# Reading an antibody interface on a NADAR family protein

## The two sequences and the site

Target, a NADAR family protein from *Tsukamurella spumae*: MRVIDSFRGEHFFLSNFYPVGIRFRGNIFPSAEHAFMSAKTADERRIEAIRTAATPADAQRIGRSVPLVPDWDRIRFDVMAEVITAKFD

Starting antibody, heavy-chain and light-chain variable domains: VH: QVQLQESGAEVMKPGASVKISCKATGYSIKRYGMEWMKQRPGGGLEYIGEIFLLLDVVYYNEKFKGKATFTADTSSNTAYMQLSSLTSEDSAVYYCARNRFADTYWGQGTTLTVSS VL: DIELTQSPATLSVTPGDSVSLSCRASQSISSSLHWYQQKSHEPPRLLIKYANQLQSGIPSRFSGSGSGTDFTLSINSVETEDFGMYFCGQGYSMPITFGGGTKLEIK

This is the structural model for those sequences.
């Protein structure tokens, strides 16, 4: 069990870059990173830009600049759990 | 329906350790984070931390590092919090909770009394 | 840690009165402020999430407003079941923190 000091570590889930189609919250994403970054915002234009990004790194870059949903720092691990669950379904 | 059932009230002496349980029904504790809170007499709530089994992580509020330890048993769907080196400052009601998004569920609370 | 300051500490009212409870954050937390009600010997109950979103099953006499640092919980026409403690809590930045509470009591 990993003890963490903050929910801000961006490197916890590098396997998110693996190219695999993920059905997540009604969309299909090219990787877990695309799906995760899309959950940071409610802005549909930004979600689509993330979904269509050519690489997980591009999705991450876009995701770093989006207007955040409320409580993002608190909920991001719950979001990651949802993405991981969707990946294996 | 989701329910969180905590273990019963505890009376402990200073210096002892106690382990509080939180049994979940209606969902798998692996899939959602389990939060722990402390409420002292007078009403103040403090967040202790969280365990998230699917992600293999725990988070402790700095104020509770070395005081609280989280564990869980997925076979019994039960989360645990151990409090060590008890003092009178640890006398409180302790809650487990799944308190996120549209869903909130709290245990009934475990009263801990540490008396000399 | 983000400090939440609730005021007043106690509010004495007669059923039917309308009241407002204040929560002030030590820094901007956008809309990441949540309101809880707690009756004696019970766990907290979520009333309002994200400053102004009424939780399912909560009476419409409860409402929330504010953004940034100043937040208000309003109760229009207080009913007898509304007496108890009210807490604000924030999830903007970890750790989660709570206000000290406002006791709503019968005059």

Residues are numbered sequentially along each chain, not by an antibody scheme. No binding was measured in the laboratory: the structures and the outcome of every step are computed, so each effect on binding is a model's prediction.

What does the antibody face? One part of the site is the target's N-terminal stretch, M1 to D5, with greasy M1, V3 and I4. Another is a helix carrying D73, R74, F77, D78, M80 and A81, and beside it sits a loop with P70 and D71. The heavy-chain's second loop covers the N-terminal stretch and F77, its third loop meets R74 and D78, and the light-chain sits over P70, D71, D73 and R74. So the site mixes greasy patches with charges of both signs.

## Heavy-chain E50→D and I51→K

What happens when E50 is shortened to D and I51 becomes a lysine? In the starting design, E50 sits close to the target's D78, negative near negative, while I51 packs against M1. The calculation strongly disfavors the pair, and the starting design remains the incumbent. The model finds no reliable placement for either new residue. Plausibly, D50 keeps the unwelcome negative charge while K51 puts a positive one where a greasy side chain met M1.

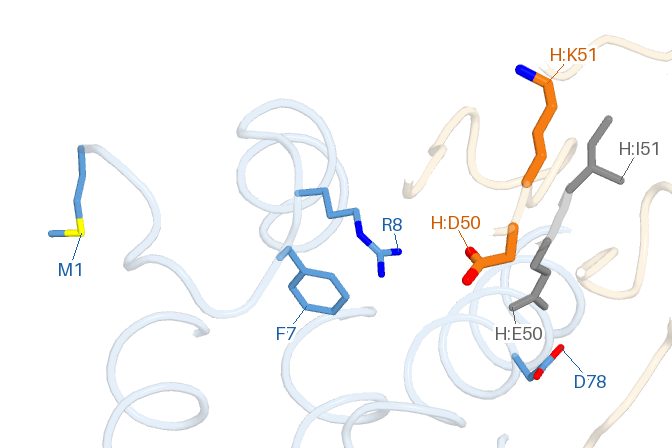
Close-up of heavy-chain E50→D and I51→K with the target's M1, F7, R8 and D78; the old side chains are gray, the new ones orange and the target's residues blue. Each close-up shows one of several predicted models, with close polar atoms joined by dashes; some don't hold up in repeat predictions, and the text doesn't count them.

## Heavy-chain N99→E and R100→F

Can the third loop trade N99 for a glutamate and R100 for a phenylalanine? N99 gives a backbone hydrogen bond to the target's R74. R100 forms a salt bridge with D78, though it also lies near the like-charged R74. This step ranks far lower, so the incumbent stays. Neither new residue is placed with confidence. A likely reason is charge: the loop loses a positive group and gains a negative one near D78.

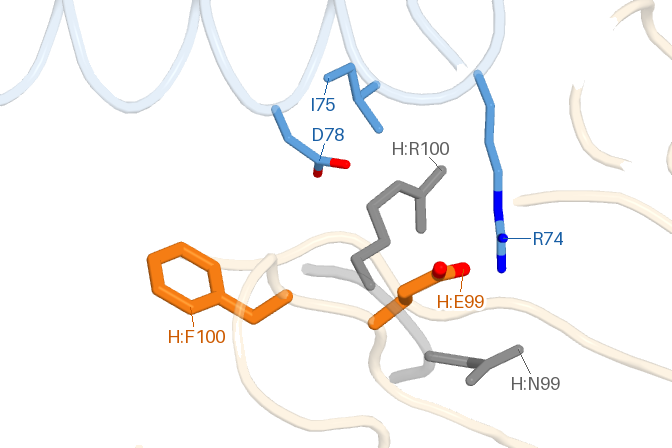
Close-up of heavy-chain R100→F and N99→E, the variant laid onto the earlier design's pose, with the target's R74, I75 and D78.

## Heavy-chain V57→I and light-chain Y50→L

Does one extra carbon matter at heavy-chain position 57, and does light-chain position 50 need its tyrosine? V57 packs on the target's I4, and Y50 packs on P70 and D71. Here the calculation favors the change, and both replacements carry forward into a new incumbent. I57 now touches F77 as well as I4, while L50 keeps P70 and gives up D71. The larger greasy side chain at 57 probably helps, but the two effects are not separated.

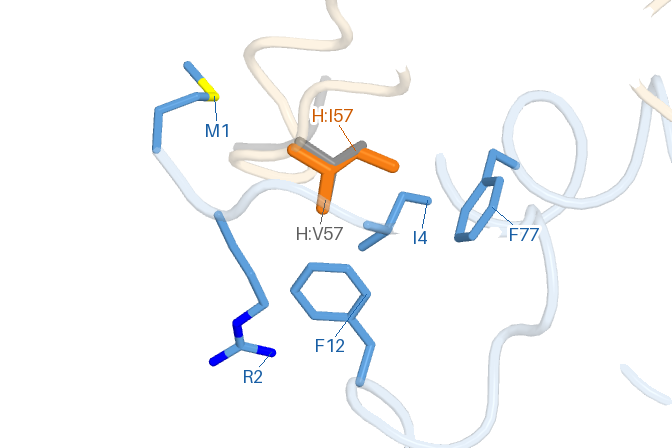
Close-up of heavy-chain V57→I with the target's M1, R2, I4, F12 and F77.

## Heavy-chain I57→V and light-chain S32→R

Suppose position 57 goes back to valine while light-chain S32 becomes an arginine. I57 packs on I4 and F77, and S32 hydrogen-bonds to D71, including its backbone. The result is a large predicted loss, and the incumbent holds. No trustworthy pose emerges for either residue. Since V57 was present in the starting design, the bulky R32 is the likelier culprit, even with an acidic neighbor in D71, but this step cannot prove it.

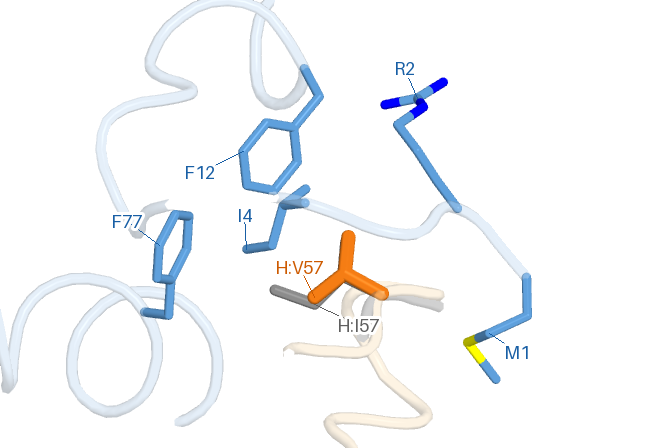
Close-up of heavy-chain I57→V with the target's M1, R2, I4, F12 and F77.

## Heavy-chain F101→D and light-chain L50→W

Would an aspartate serve at heavy-chain 101, with a tryptophan at light-chain 50? In the incumbent, F101 packs on the target's D71 and L50 on P70. The pair ranks lower and is not kept. W50 still covers P70, but D101 finds no lasting partner. Elsewhere, F52 moves from D78 and A81 to F7, M94 loses D73, R31 gains a salt bridge with D89, and G33 gains a backbone hydrogen bond to D78. The lost packing may explain the drop, though blame cannot be divided.

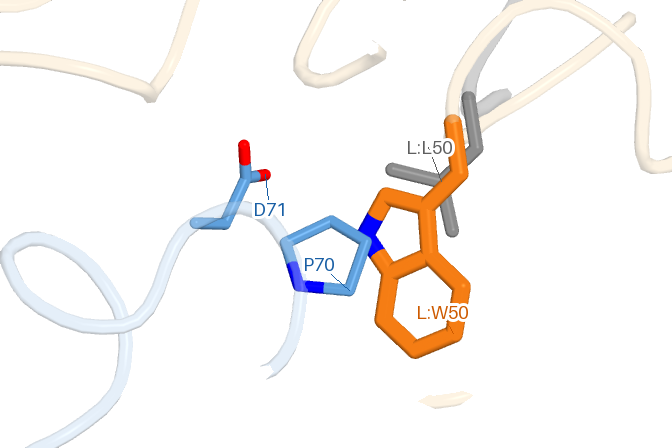
Close-up of light-chain L50→W with the target's P70 and D71.

## Heavy-chain R100→N and light-chain S32→R

What if R100 loses its charge while S32 again becomes arginine? R100 forms the salt bridge with D78, and S32 hydrogen-bonds to D71. The calculation disfavors this heavily, leaving the incumbent in place. Again neither residue gets a dependable pose. Losing the positive charge opposite D78 is a reasonable suspect, but R32 was also present in an earlier large loss, so the cause stays open.

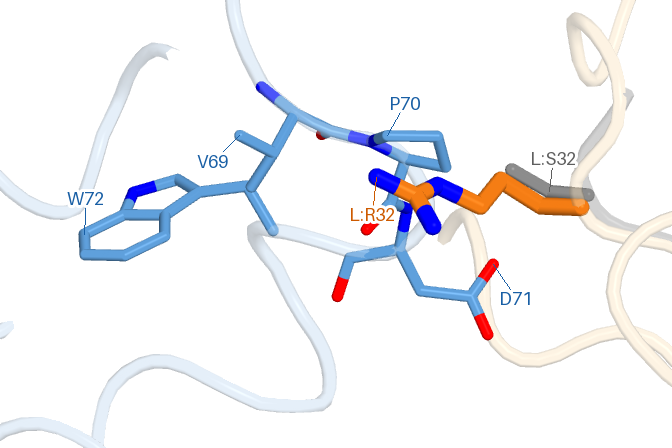
Close-up of light-chain S32→R, the variant laid onto the earlier design's pose, with the target's V69, P70, D71 and W72.

## Heavy-chain F52→Y and N99→K

Can two polar groups be added near D78, a hydroxyl at 52 and an amine at 99? F52 packs on the target's F77, D78 and A81, while N99 offers only its backbone hydrogen bond to R74. The step ranks higher, and both replacements join the incumbent. Y52 keeps F77 and D78, adds a hydrogen bond to D78 and drops A81. K99 forms a salt bridge with D78, and its side chain hydrogen-bonds to the backbone of R74. R100 loses its own contacts with R74 and D78, while F101 now packs on I75, D78 and V79. Opposite charges at K99 and D78 offer a sensible reason, though Y52 may contribute.

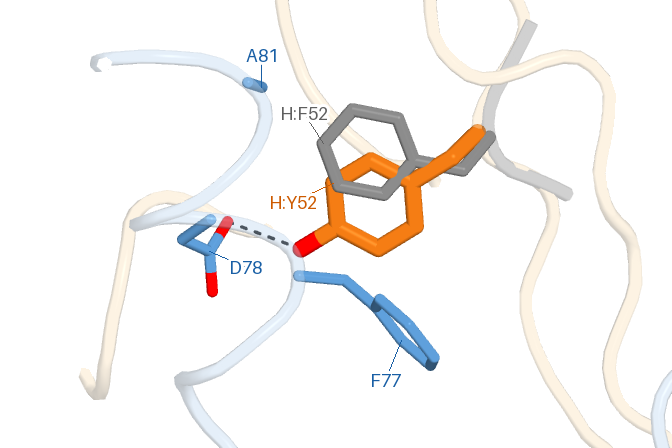
Close-up of heavy-chain F52→Y with the target's F77, D78 and A81.

## Heavy-chain F101→D and T104→Y

Does D101 fare differently when T104 becomes a tyrosine? F101 now packs on I75, D78 and V79, with a backbone hydrogen bond to D78, and T104 only grazes R74. A predicted gain follows, and both replacements are carried forward. Y104 hydrogen-bonds to R74, and the backbone of D101 does too. D56 also gains a hydrogen bond to the backbone of M1, while E35 loses its salt bridge with R74 and V58 its packing on V3. The new polar contacts with R74 may outweigh what is lost, but neither replacement is isolated.

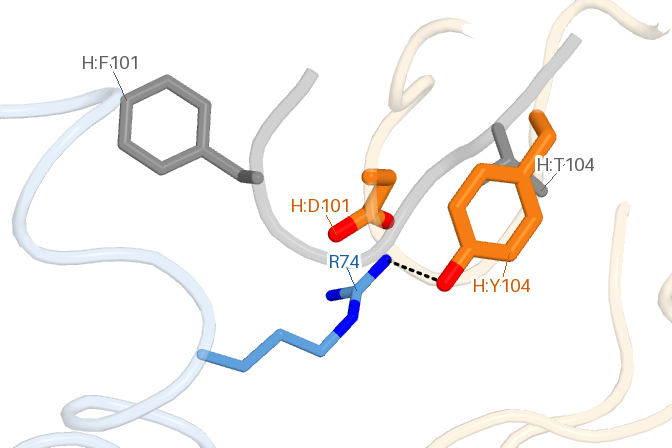
Close-up of heavy-chain F101→D and T104→Y, the old binder laid onto the new pose, with the target's R74.

## Heavy-chain E50→Y and I51→R

Now that E50 packs on the target's F7, would an aromatic ring do better there, with an arginine next door at 51? I51 still packs on M1. This is a large predicted loss, and the incumbent is unchanged. The model cannot place either side chain convincingly. As with K51, a positive charge replaces a greasy contact with M1, which may be the trouble, though position 50 changed both times.

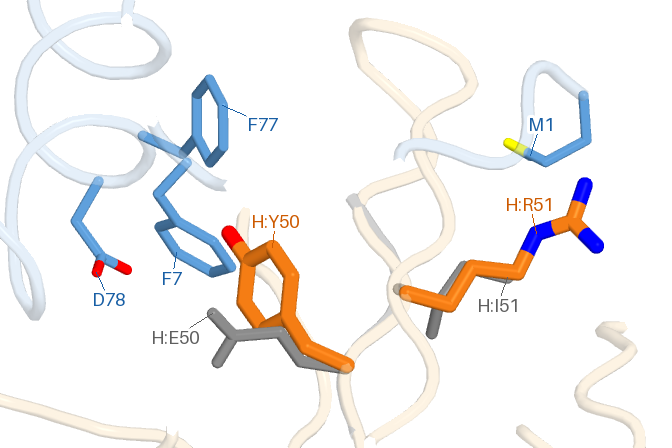
Close-up of heavy-chain E50→Y and I51→R, the variant laid onto the earlier design's pose, with the target's M1, F7, F77 and D78.

## Heavy-chain L54→F and light-chain I96→R

Is there room for a ring at heavy-chain 54, and for a charge at light-chain 96? L54 packs on A81 and I84, and I96 on R74. The pair ranks far below the incumbent, which stays. F54 gives up A81 for T85 while holding I84. R96 still packs on R74, now with like charges close together, and Y104 loses its hydrogen bond to R74. Repulsion between the two arginines is the simplest suspect.

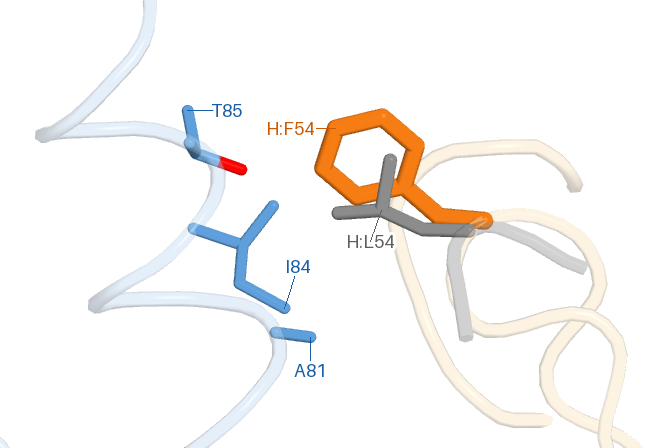
Close-up of heavy-chain L54→F with the target's A81, I84 and T85.

## Heavy-chain R31→L and light-chain M94→Y

How much can depend on R31, which makes only slight contact with A81 and T85? And can a tyrosine stand in for M94, which packs on F7, D73 and R74 and gives a backbone hydrogen bond to D73? Strongly disfavored, says the calculation, and the incumbent remains. Yet Y94 keeps every one of those contacts, and L31 merely loses its faint ones. E50 leaves F7 and K99 no longer packs on D78, while Y52 gains A81 and A102 a backbone hydrogen bond to R74. These contacts do not account for so large a drop.

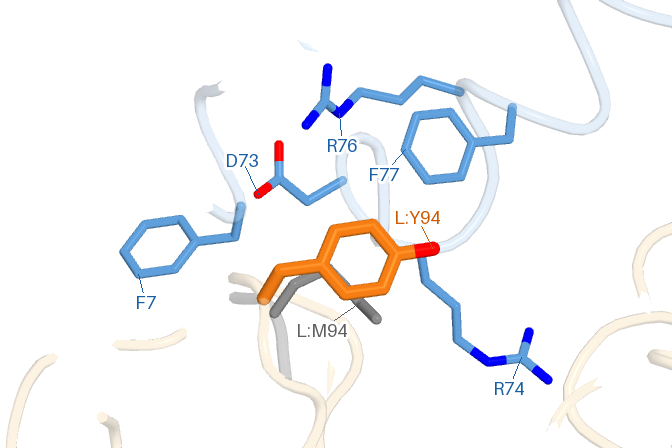
Close-up of light-chain M94→Y with the target's F7, D73, R74, R76 and F77.

## Heavy-chain R31→N and L54→P

What if R31 becomes asparagine instead, and L54 a proline? R31 brushes A81 and T85, while L54 packs on A81 and I84. The step falls far behind the incumbent and is dropped. N31 has no stable contact, and P54 only grazes A81. E50 loses F7, D56 its hydrogen bond to the backbone of M1, and K99 its packing on D78, against small gains by I57 on R2 and V58 on V3. Reduced greasy contact at 54 is a fair inference, with the change at 31 still a possible cause.

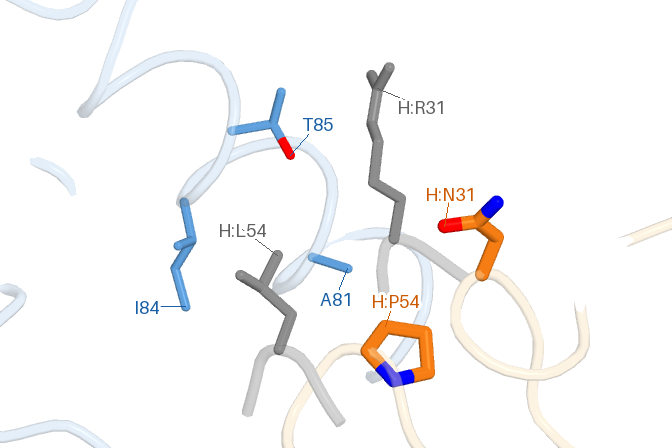
Close-up of heavy-chain L54→P and R31→N with the target's A81, I84 and T85.

## Heavy-chain Y52→I and D101→G

Are the hydroxyl at 52 and the side chain at 101 really needed? Y52 packs on F77 and D78 and hydrogen-bonds to D78, and D101 uses its backbone to bond R74. The calculation sees practically no difference, so the incumbent is retained. I52 keeps F77 but loses D78, and G101 just touches R74. V58 regains V3, while E50 leaves F7. Greasy contact with F77 may be enough to make up for the lost hydrogen bond.

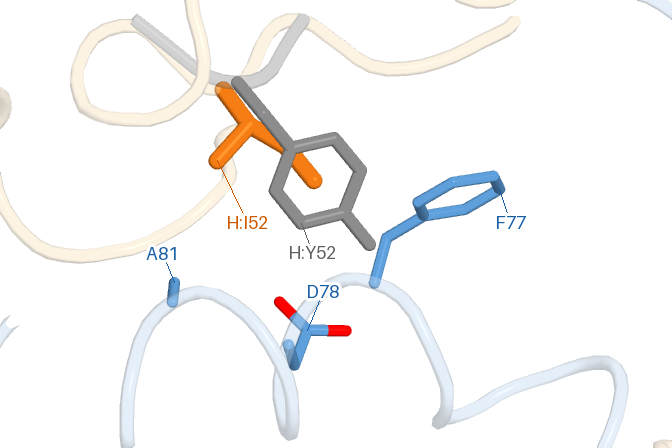
Close-up of heavy-chain Y52→I with the target's F77, D78 and A81.

## Heavy-chain E50→Y and I57→P

How does Y50 do beside a proline at 57? E50 packs on F7, and I57 on I4 and F77. The outcome is a steep predicted loss, and the incumbent stands. Neither residue settles into a credible position. Proline offers a smaller greasy surface than isoleucine, which may matter, but Y50 also took part in an earlier large loss.

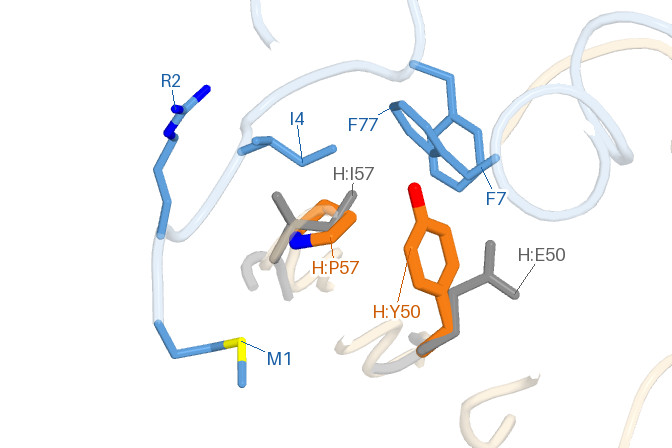
Close-up of heavy-chain E50→Y and I57→P, the variant laid onto the earlier design's pose, with the target's M1, R2, I4, F7 and F77.

## Heavy-chain Y104→W and light-chain M94→R

Would a bigger ring at 104 and a positive charge at light-chain 94 help? Y104 hydrogen-bonds to R74, while M94 packs on F7, D73 and R74 and gives a backbone hydrogen bond to D73. This version ranks lower, and the incumbent is kept. R94 keeps that backbone bond and gains a salt bridge with D73, side-chain hydrogen bonds to the backbone of D73 and R74, and packing on F77, but it loses F7 and comes near the like-charged R76. W104 touches nothing steadily. E50 also loses F7, D56 the backbone of M1, and Y59 its packing on I4. The lost contact with R74 may outweigh the new salt bridge.

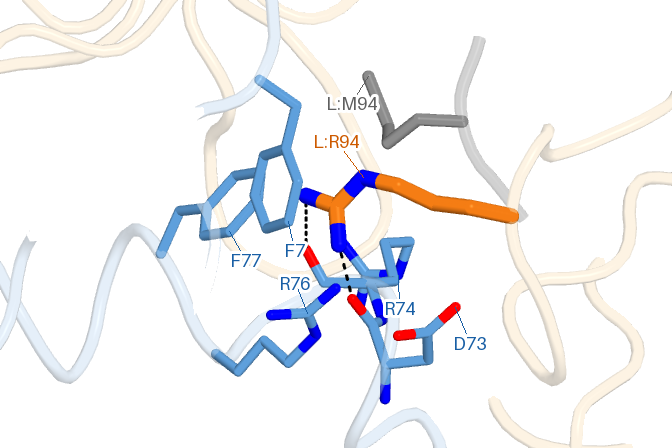
Close-up of light-chain M94→R with the target's F7, D73, R74, R76 and F77.

## Heavy-chain D56→Y and light-chain L50→K

Does D56 need its acid, and light-chain 50 its greasy side chain? D56 packs on M1, hydrogen-bonds to its backbone, and pairs backbone to backbone with R2. L50 packs on P70. The ranking hardly moves, and the incumbent stays. Y56 keeps the pairing with R2 and swaps M1 for F12, which L55 now touches too. K50 still covers P70. New aromatic contact may offset the lost hydrogen bond.

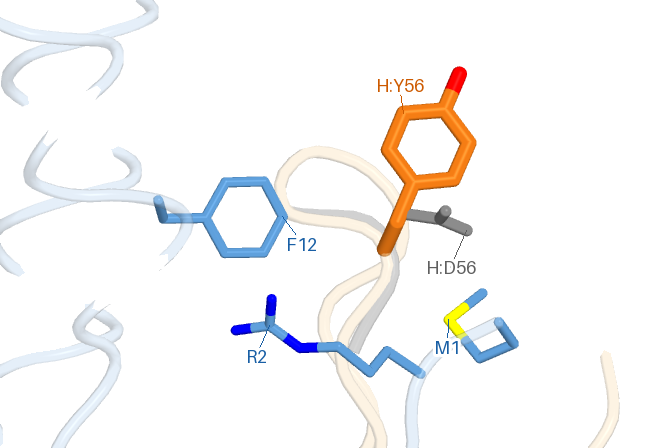
Close-up of heavy-chain D56→Y with the target's M1, R2 and F12.

## Heavy-chain K99→D and light-chain L50→I

What if the charge at 99 is reversed, with a mild L50→I alongside? K99 forms the salt bridge with D78 and hydrogen-bonds to the backbone of R74. The calculation disfavors the pair by a wide margin, and the incumbent survives. D99 does find a salt bridge with R74, but it lies close to D78, and D101 loses its backbone bond to R74. I50 still packs on P70. Negative beside negative at D78 is the likely problem.

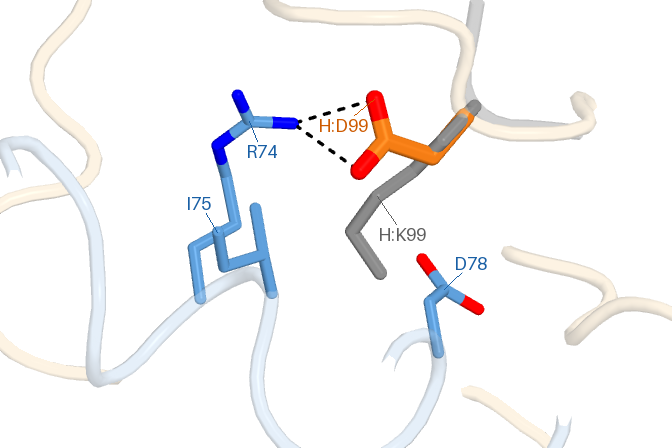
Close-up of heavy-chain K99→D with the target's R74, I75 and D78.

## Heavy-chain K99→R and light-chain G91→A

If positive charge is what counts at 99, is arginine as good as lysine? Light-chain G91, which lightly touches D71 and R74, becomes alanine in the same step. The pair ranks lower, and the incumbent is not replaced. R99 keeps the salt bridge with D78 but loses the hydrogen bond to the backbone of R74. A91 packs on D71 and R74, and Y52 gains A81, while E50 loses F7, L54 loses I84 and D56 loses the backbone of M1. Charge alone may not satisfy position 99, though A91 could share the cost.

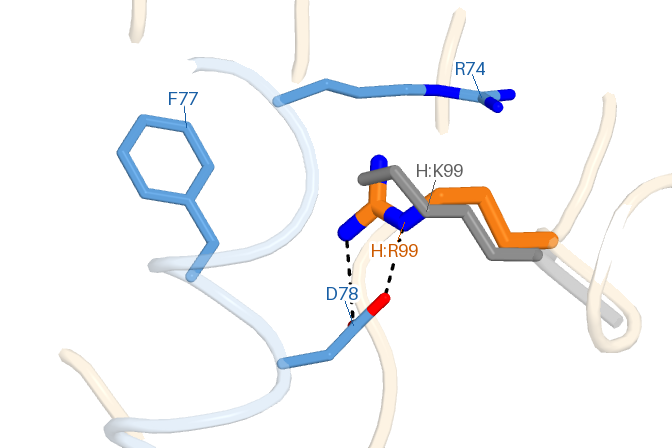
Close-up of heavy-chain K99→R with the target's R74, F77 and D78.

## The design that remains

Which design is best overall? It is the incumbent formed when D101 and Y104 entered. It carries heavy-chain Y52, I57, K99, D101 and Y104 and light-chain L50, and it is predicted to rank far above the start. The model is moderately confident in its interface.

Final antibody, heavy-chain and light-chain variable domains: VH: QVQLQESGAEVMKPGASVKISCKATGYSIKRYGMEWMKQRPGGGLEYIGEIYLLLDIVYYNEKFKGKATFTADTSSNTAYMQLSSLTSEDSAVYYCARKRDADYYWGQGTTLTVSS VL: DIELTQSPATLSVTPGDSVSLSCRASQSISSSLHWYQQKSHEPPRLLIKLANQLQSGIPSRFSGSGSGTDFTLSINSVETEDFGMYFCGQGYSMPITFGGGTKLEIK

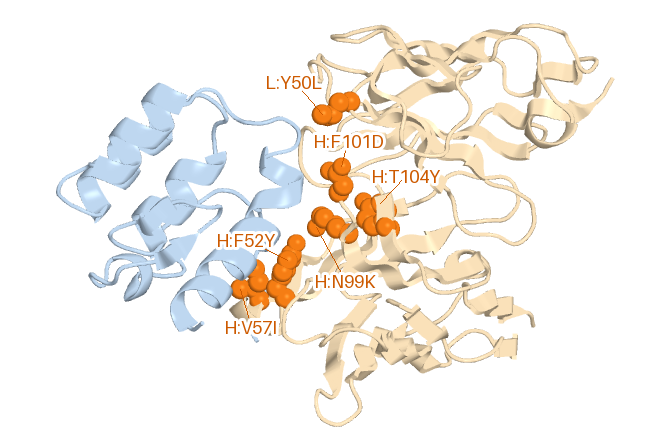
The whole final complex, with the target pale blue, the binder pale orange, and the side chains that differ from the start shown as orange spheres.

## What this target asks of a binder

What do the predictions favor? Across the N-terminal stretch and the helix, they favor greasy side chains in the heavy-chain's second loop: isoleucine at 51 against M1, isoleucine at 57 against I4 and F77, and leucine at 54 against A81 and I84. Charge at 51, proline at 54 or 57, and phenylalanine at 54 all appear in large predicted losses, each with a partner. Position 52 accepts tyrosine or isoleucine, both of which hold F77, and 56 seems tolerant. Replacing E50 never helps, though it is never tested alone.

Near D78, the third loop favors positive charge. Lysine at 99 looks best, arginine weaker, and acids poor. At 104, tyrosine suits R74 better than tryptophan appears to. Position 101 depends on its surroundings: aspartate accompanies both a loss and a gain.

On the light-chain, the safest reading is to keep S32 by D71, I96 by R74, and M94 by D73, and to avoid adding arginine at any of them. Position 50 needs only to cover P70, and leucine does so well. R31 is a caution: its contacts are slight, yet both steps that replace it fall far. Since replacements came in pairs, each of these lessons is a lead to test singly, not a settled rule.